Side-chain preferences of a nanobody directed against a SKI/SNO/DAC domain

The target was a SKI/SNO/DAC domain-containing protein from Bilateria, of which the sequence used may represent a single domain. The site faced by the binder, a nanobody, combined residues from helices, strands and loops. All structures and effects on binding described here were predicted by computation, and none was measured.

Target sequence: MASPAALMPSAPLVQPPPIQTSNSPPPNTPQNNEVKMVEVRGAKLASFTVKDNELICLPQAFDLFLKHLVGGLHTVYTKLKRLQITPVVCNVEQVRILRGLGAIQPGVNRCKLISRRDFETLYNDCTNAR

Starting nanobody sequence: EVQLVESGGGLVQPGRSLTLSCAASGFTVSDNPVGWYRQAPGKQRELVAAIVLDSTIYADSVKGRFTISRDNAKNSIYLQMNSLRPEDTALYYCARGGVFKRSLSDLVWGQGTQVTVSS

The predicted pose of the binder on its target:
């Protein structure tokens, strides 16, 4: 079996099928690309509404709230897999909007979004780690 | 060489409307993130509205009342302010740059135009 360590062996007793770490991006529509400013934990972040779900910019939330708790976004994605949270992959236009707003760094071509509820779950996991 | 010149401020009664204009030179408004910010006395400068690509973003306090627009032929941006309230009293600035830049010095600012909403 090639790359068994990459298959995430520490799964819980009941688990979903193999997790796509990157979903299909939302369709490139005006509705999905309507950007909003939302307040999370006293700071303002970019968000999009996709299928009536408010999704916040994960790299932005990391930089504001998680960077001092964990070493990098790699650790965040590892934690999300363990927590069984699947972030939403931005479409190309959403990435361009976030880059233009300064929510992500220049040169970033991929970005993920997370619901407010799932962000709070992630945040609590990061603050309760030893 | 980069300049942003705001105009259209003034004293207005609550419930009235006002249109702010910002003439840009030294860059193209169609190619850059641009927006309106405001600063009331004793408060921090806050975003009012911005355009990035073809998308707009608004502060919650002005949604439904204010509309940002861009005229690429005149290299200008505008802020239509309807249903004005005393809480909208502030110095209004036009700016070029990303809304979430980490330092305000990364934005290019105009001089501001005063809007006063008072009986």
């Amino acid at each position: 079996m090639a790359s068994p360590a990459a298959l995430m062996p520490s799964a819980p007793l009941v688990q979903p099928p193999p997790i796509q770490t990157s979903n299909s991006p939302p369709p490139n529509t005006p509705q999905n690309n309507e950007v909003k400013m939302v307040e999370v934990r006293g700071a303002k972040l970019a968000s999009f509404t996709v299928k009536d779900n408010e999704l916040i910019c994960l790299p932005q939330a990391f930089d504001l709230f998680l960077k001092h708790l964990v070493g990098g976004l790699h650790t965040v994605y590892t934690k999300l897999k363990r927590l069984q949270i699947t972030p939403v992959v931005c479409n190309v236009e959403q990435v361009r909007i976030l880059r233009g707003l300064g929510a992500i760094q220049p040169g970033v071509n991929r970005c993920k979004l997370i619901s407010r509820r799932d962000f709070e779950t992630l945040y609590n996991d990061c603050t309760n780690a030893r | 060489e980069v300049q942003l010149v705001e105009s259209g401020g003034g004293l207005v009664q609550p419930g009235r409307s006002l249109t702010l204009s910002c003439a840009a030179s030294g860059f193209t408004v169609s190619d850059n993130p641009v927006g309106w910010y405001r600063q009331a006395p004793g408060k921090q400068r806050e975003l009012v509205a911005a355009i990035v690509l073809d998308s707009t973003i608004y502060a919650d306090s002005v949604k439904g009342r204010f509309t940002i627009s861009r005229d690429n032929a005149k290299n200008s941006i505008y802020l239509q302010m309807n249903s004005l309230r005393p809480e909208d009293t502030a110095l209004y600035y036009c700016a070029r740059g990303g809304v979430f830049k980490r330092s305000l010095s990364d934005l290019v600012w105009g001089q501001g135009t005063q809007v006063t909403v008072s009986s």

Residues were numbered sequentially along each chain, without an antibody numbering scheme. In the starting model, P33 of the nanobody's CDR1 and V52, L53 and S55 of CDR2 lay along the target helix bearing R96, I97, G100 and L101. Binder I57, also in CDR2, covered target V35, K36 and M37, and framework residue L47 met the same methionine. From CDR3, V99 and F100 made backbone hydrogen bonds with target L101, while R102 formed a salt bridge with target D63. Each mutant of the nanobody was compared with the parent sequence, meaning the best design up to that point.

The edit I57R was predicted to be strongly deleterious. Isoleucine had rested against target V35, K36 and M37, whereas the arginine mutant could not be placed reliably on the target. A long, positively charged side chain probably suited neither the nonpolar valine and methionine nor the lysine between them.

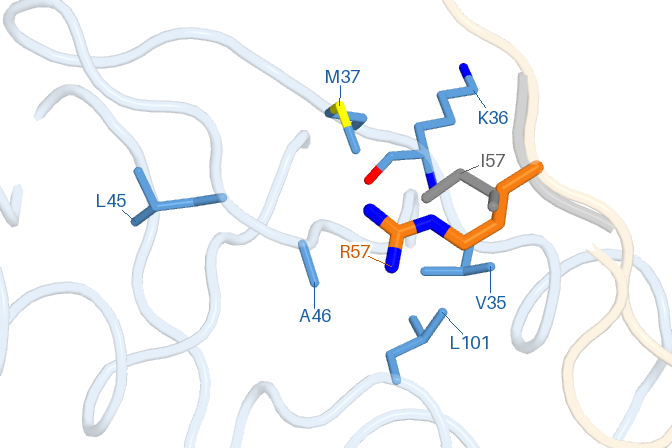
I57R laid onto the parent's pose near target V35, K36 and M37, with the old side chain gray, the new one orange and target residues blue. In every panel, a dashed line is a polar contact in that particular model; the description keeps to bonds found in a majority of the models.

With T56V/F100L, predicted binding was weaker. Binder T56 had only grazed target V35, and valine made no lasting contact. The F100 ring had reached across target M37, K44, L45, A46, Q60 and L101 to A103. Leucine kept the backbone hydrogen bond but no longer met target K44, L45, Q60 or G102. This reduced coverage seemed the likelier cause, although the edits were not tested separately.

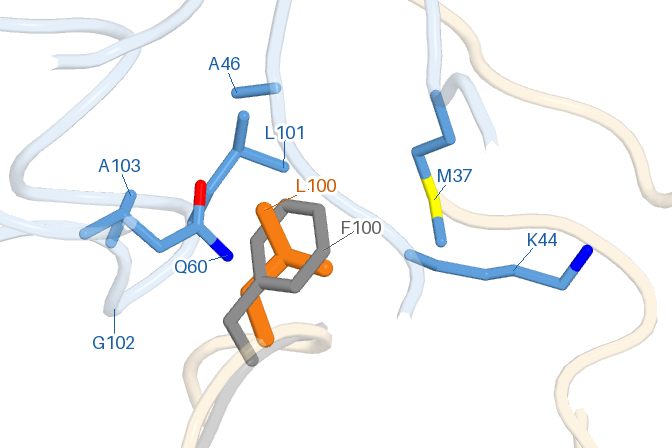
F100L among target M37, K44, A46, Q60 and L101.

L53T/F100E was predicted to weaken binding greatly. Binder L53 had leaned on target R96 and I97, and F100 had spanned the surface between target M37 and L101, but the mutant yielded no dependable binding geometry. Burying a carboxylate in place of an aromatic ring would be expected to be costly, though the shorter, more polar threonine may also have contributed.

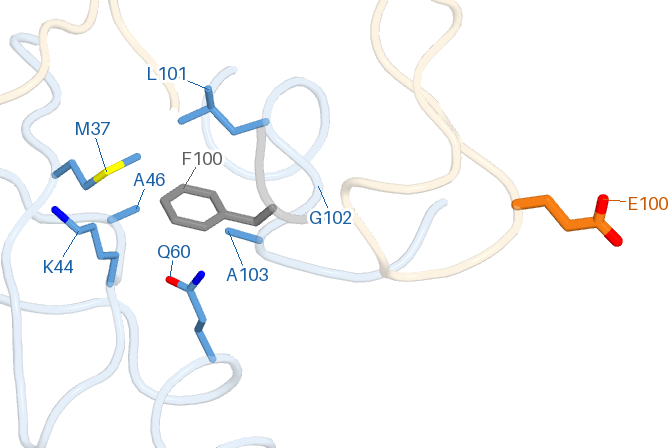
F100E laid onto the parent's pose among target M37, K44, A46, Q60 and L101.

For L53R/I57Y, predicted binding was much weaker. Both edits replaced aliphatic CDR2 side chains, one lying on target R96 and I97 and the other on target V35 to M37, and no convincing complex emerged. The new arginine may have been repelled by target R96, the tyrosine may have been too bulky, or both.

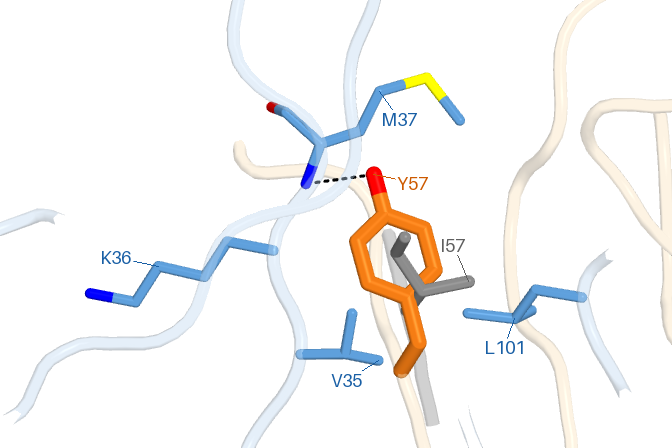
I57Y beside target V35, K36, M37 and L101.

V99P was predicted to be beneficial, and this mutant became the parent sequence. Proline, which has no amide hydrogen, gave up the valine's backbone hydrogen bond with target L101, but it still touched that residue and also reached target M37. Further along CDR3, binder R102 gained a backbone hydrogen bond with target G102. Binder K101 gained a salt bridge with target D63, while also approaching the like charge of target K67. Because proline restricts the backbone, it may have held the loop in a shape suited to the site.

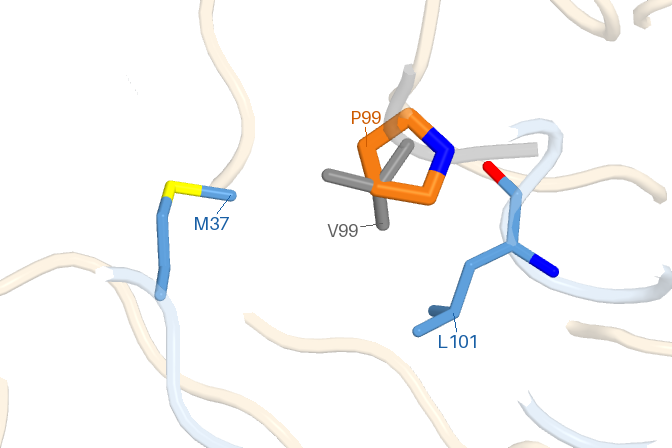
V99P beside target M37 and L101.

I57W was predicted to be very harmful. In the parent, isoleucine contacted target V35, K36, M37 and L101, but with tryptophan the nanobody had no well-defined position. Since tryptophan is also largely nonpolar, the result suggested that size or shape mattered here.

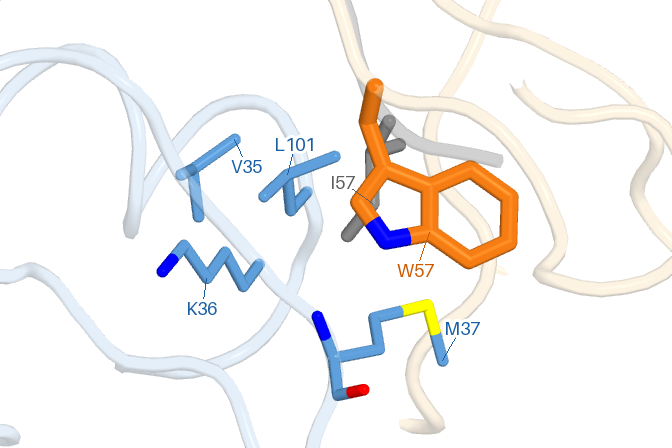
I57W beside target V35, K36, M37 and L101.

The CDR2 edit S55V was predicted to be neutral and was not retained. Valine stayed against target I97 but lacked the hydroxyl that had bonded to the backbone of target N33. The salt bridge from binder K101 to target D63 also disappeared, as did a hydrogen bond from binder S103 to the backbone of target G102. These polar contacts either contributed little or were offset by the added nonpolar surface.

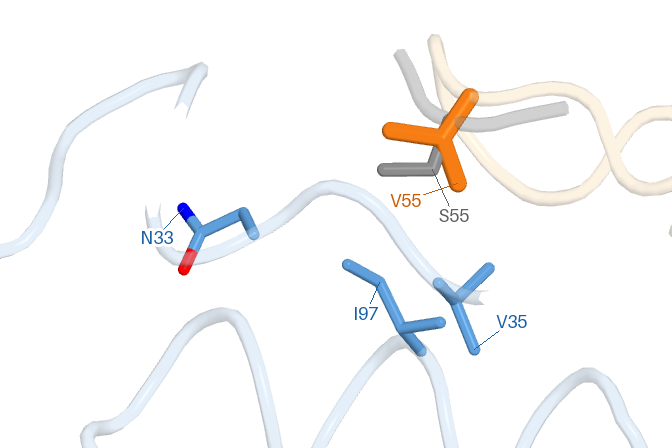
S55V near target N33, V35 and I97.

I57F was predicted to weaken binding. Phenylalanine touched target V35, K36, M37 and L101 just as isoleucine had, so the contacts did not explain the difference. Taken with the earlier edits at this position, it suggested that a compact, branched side chain fitted better than a ring.

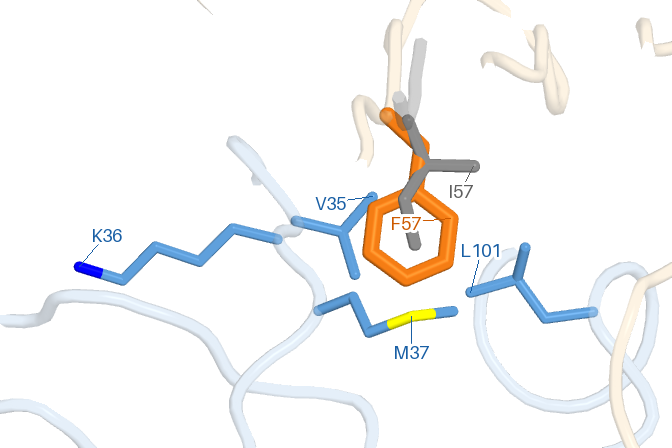
I57F beside target V35, K36, M37 and L101.

D54T/S55T left predicted binding essentially unchanged, and the parent sequence was kept. Threonine at binder position 54 removed a negative charge close to target E93 and only brushed that residue. At position 55, it preserved both the hydrogen bond to the target N33 backbone and the contact with target I97. Elsewhere, binder K101 lost its interactions with target D63 and K67, and binder S103 lost its bond to target G102. Relief of repulsion may have balanced the lost attractions, or all may have been minor.

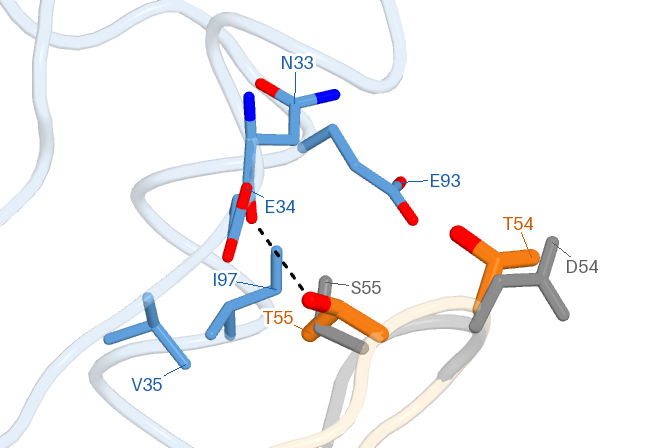
D54T/S55T near target N33, V35, E93 and I97.

Predicted binding was stronger with K101S, which was carried into the parent sequence. The lysine had been attracted to target D63 but also lay close to target K67, whereas serine only skimmed target L101 and G102. Removing a flexible, charged side chain from these mixed surroundings may have been worth more than its salt bridge. The contacts gave no full explanation, however, since binder R102 now lay near target K67 and had lost its contacts with target G102 and I104.

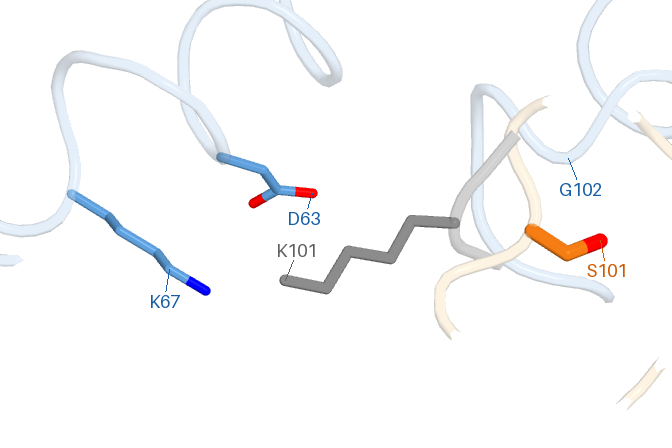
K101S near target D63, K67 and G102.

G97T, in CDR3, was predicted to be deleterious. The glycine had made only glancing contact with target G100, and threonine made none that persisted, although binder I57 gained contact with target L101. With so little direct interaction involved, the cost may have come from the loop itself, since glycine permits backbone angles that threonine disfavors.

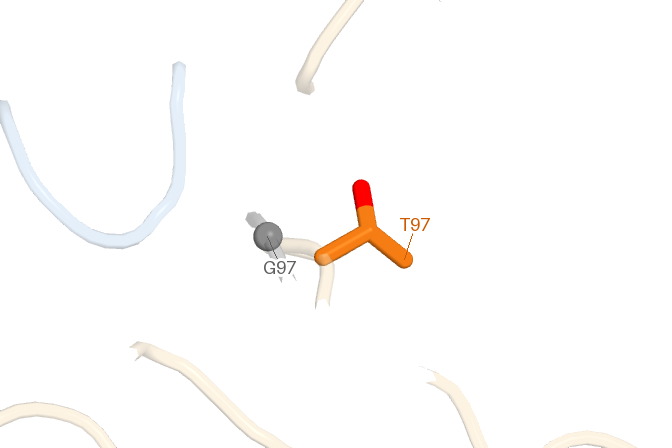
G97T, with no target residue close enough to be drawn.

The reversion P99V was predicted to be harmful. Valine restored the backbone hydrogen bond with target L101 and, like proline, lay against that residue. This supported the inference that proline's effect on loop shape outweighed the hydrogen bond it displaced.

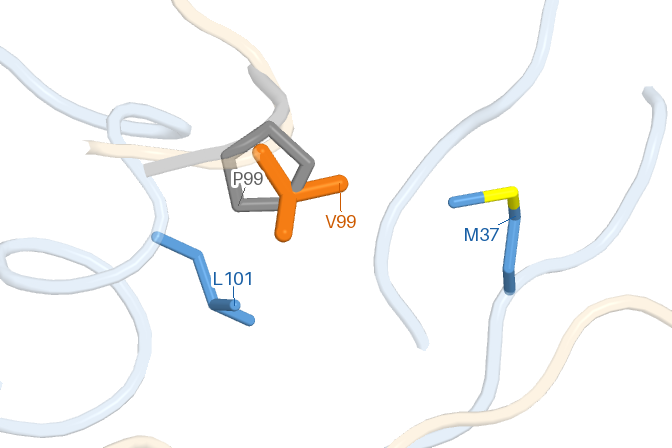
P99V beside target M37 and L101.

P33Y/A59M gave far weaker predicted binding. Tyrosine extended the CDR1 contact from target G100 to L101, while methionine lost the alanine's marginal contact with target M37. Binder V52 also parted from target G100, and binder L53 from target I97. The large ring may have pushed CDR2 away from the helix, but its effect could not be separated from that of the methionine.

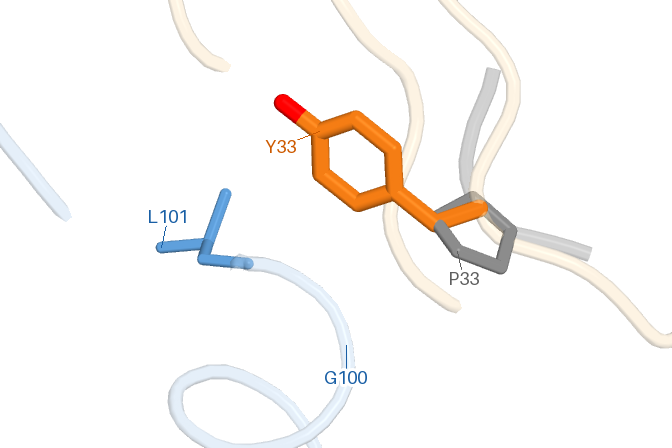
P33Y beside target G100 and L101.

V52T/S101K was predicted to weaken binding. Binder V52 had covered target I97, G100 and L101, whereas threonine, similar in shape but polar, kept only the leucine. The restored lysine lay against target G102 without forming a salt bridge. Both edits could have contributed, given the reduced contact with the helix and the earlier preference for serine at binder position 101.

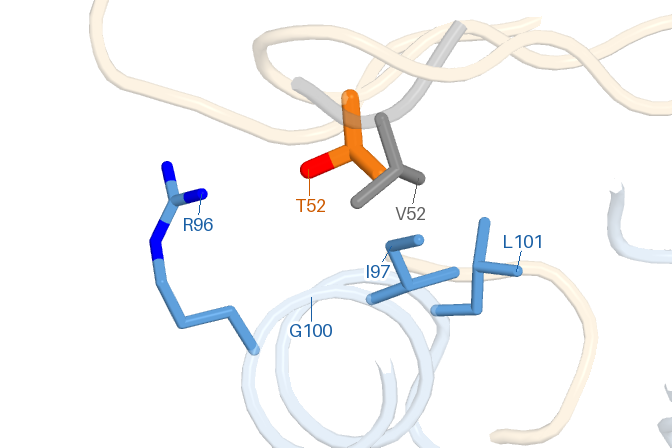
V52T beside target R96, I97, G100 and L101.

V52W/G98P was predicted to be helpful, and both edits entered the parent sequence. Tryptophan retained the valine's contacts with target I97, G100 and L101 and added a hydrogen bond to the backbone of target R96, for which its indole NH offered a donor. Proline settled against target L101 and G102, which glycine had only grazed, and may have stiffened CDR3 further. These gains apparently outweighed the loss of contact between binder L53 and target I97 and between binder F100 and target Q60. Neither edit could be credited alone.

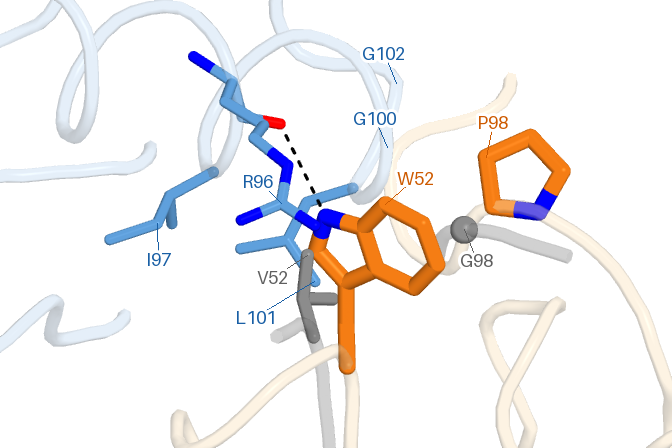
V52W/G98P beside target R96, I97, G100, L101 and G102.

On this background, P99V was predicted to be deleterious and was discarded. Valine again recovered the backbone hydrogen bond with target L101, and binder F100 regained target Q60. However, binder P98 lost contact with target L101, and binder F100 with target G102. Proline was thus preferred at position 99 whether glycine or proline preceded it, plausibly because it helped to position its neighbors.

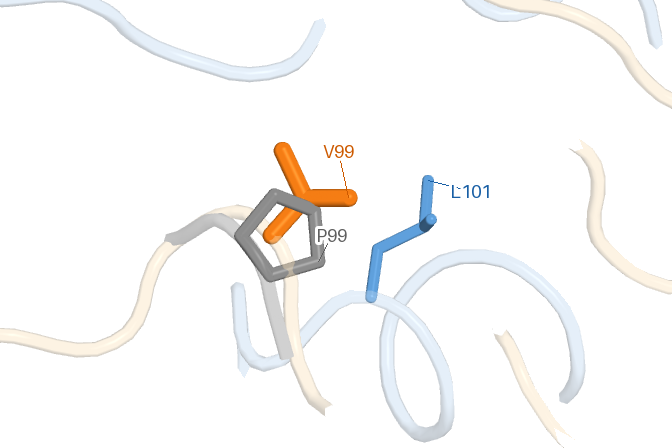
P99V beside target L101.

The best design overall carried V52W/G98P/V99P/K101S. Its predicted binding was much stronger than that of the starting nanobody, and its interface was modelled with confidence.

Final nanobody sequence: EVQLVESGGGLVQPGRSLTLSCAASGFTVSDNPVGWYRQAPGKQRELVAAIWLDSTIYADSVKGRFTISRDNAKNSIYLQMNSLRPEDTALYYCARGPPFSRSLSDLVWGQGTQVTVSS

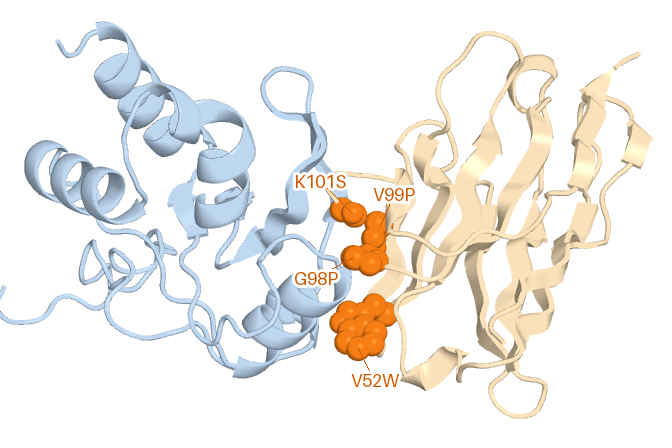
The whole final complex, with the target pale blue, the binder pale orange and the side chains that differ from the start shown as orange spheres.

Taken together, the predictions favored a largely nonpolar interface built around target R96 to A103 and the adjoining surface at target M37. In the binder, F100 made the broadest contact, and mutants with leucine or glutamate there fared worse, although each carried a second edit. Position 57 favored isoleucine over arginine or aromatic residues against target V35 and K36. Position 52 accommodated a tryptophan that both covered the target helix and hydrogen-bonded to it, introduced together with P98. CDR3 favored proline at 99, serine over lysine at 101 and glycine over threonine at 97. Binder P33, L47 and L53 supplied further nonpolar contact and R102 kept its salt bridge with target D63, though none was edited alone, while positions 54 and 55 tolerated the small substitutions tried. The predictions argued against placing charge in the nonpolar contacts, adding bulk at position 57 and possibly 33, and giving up P99 to recover a backbone hydrogen bond.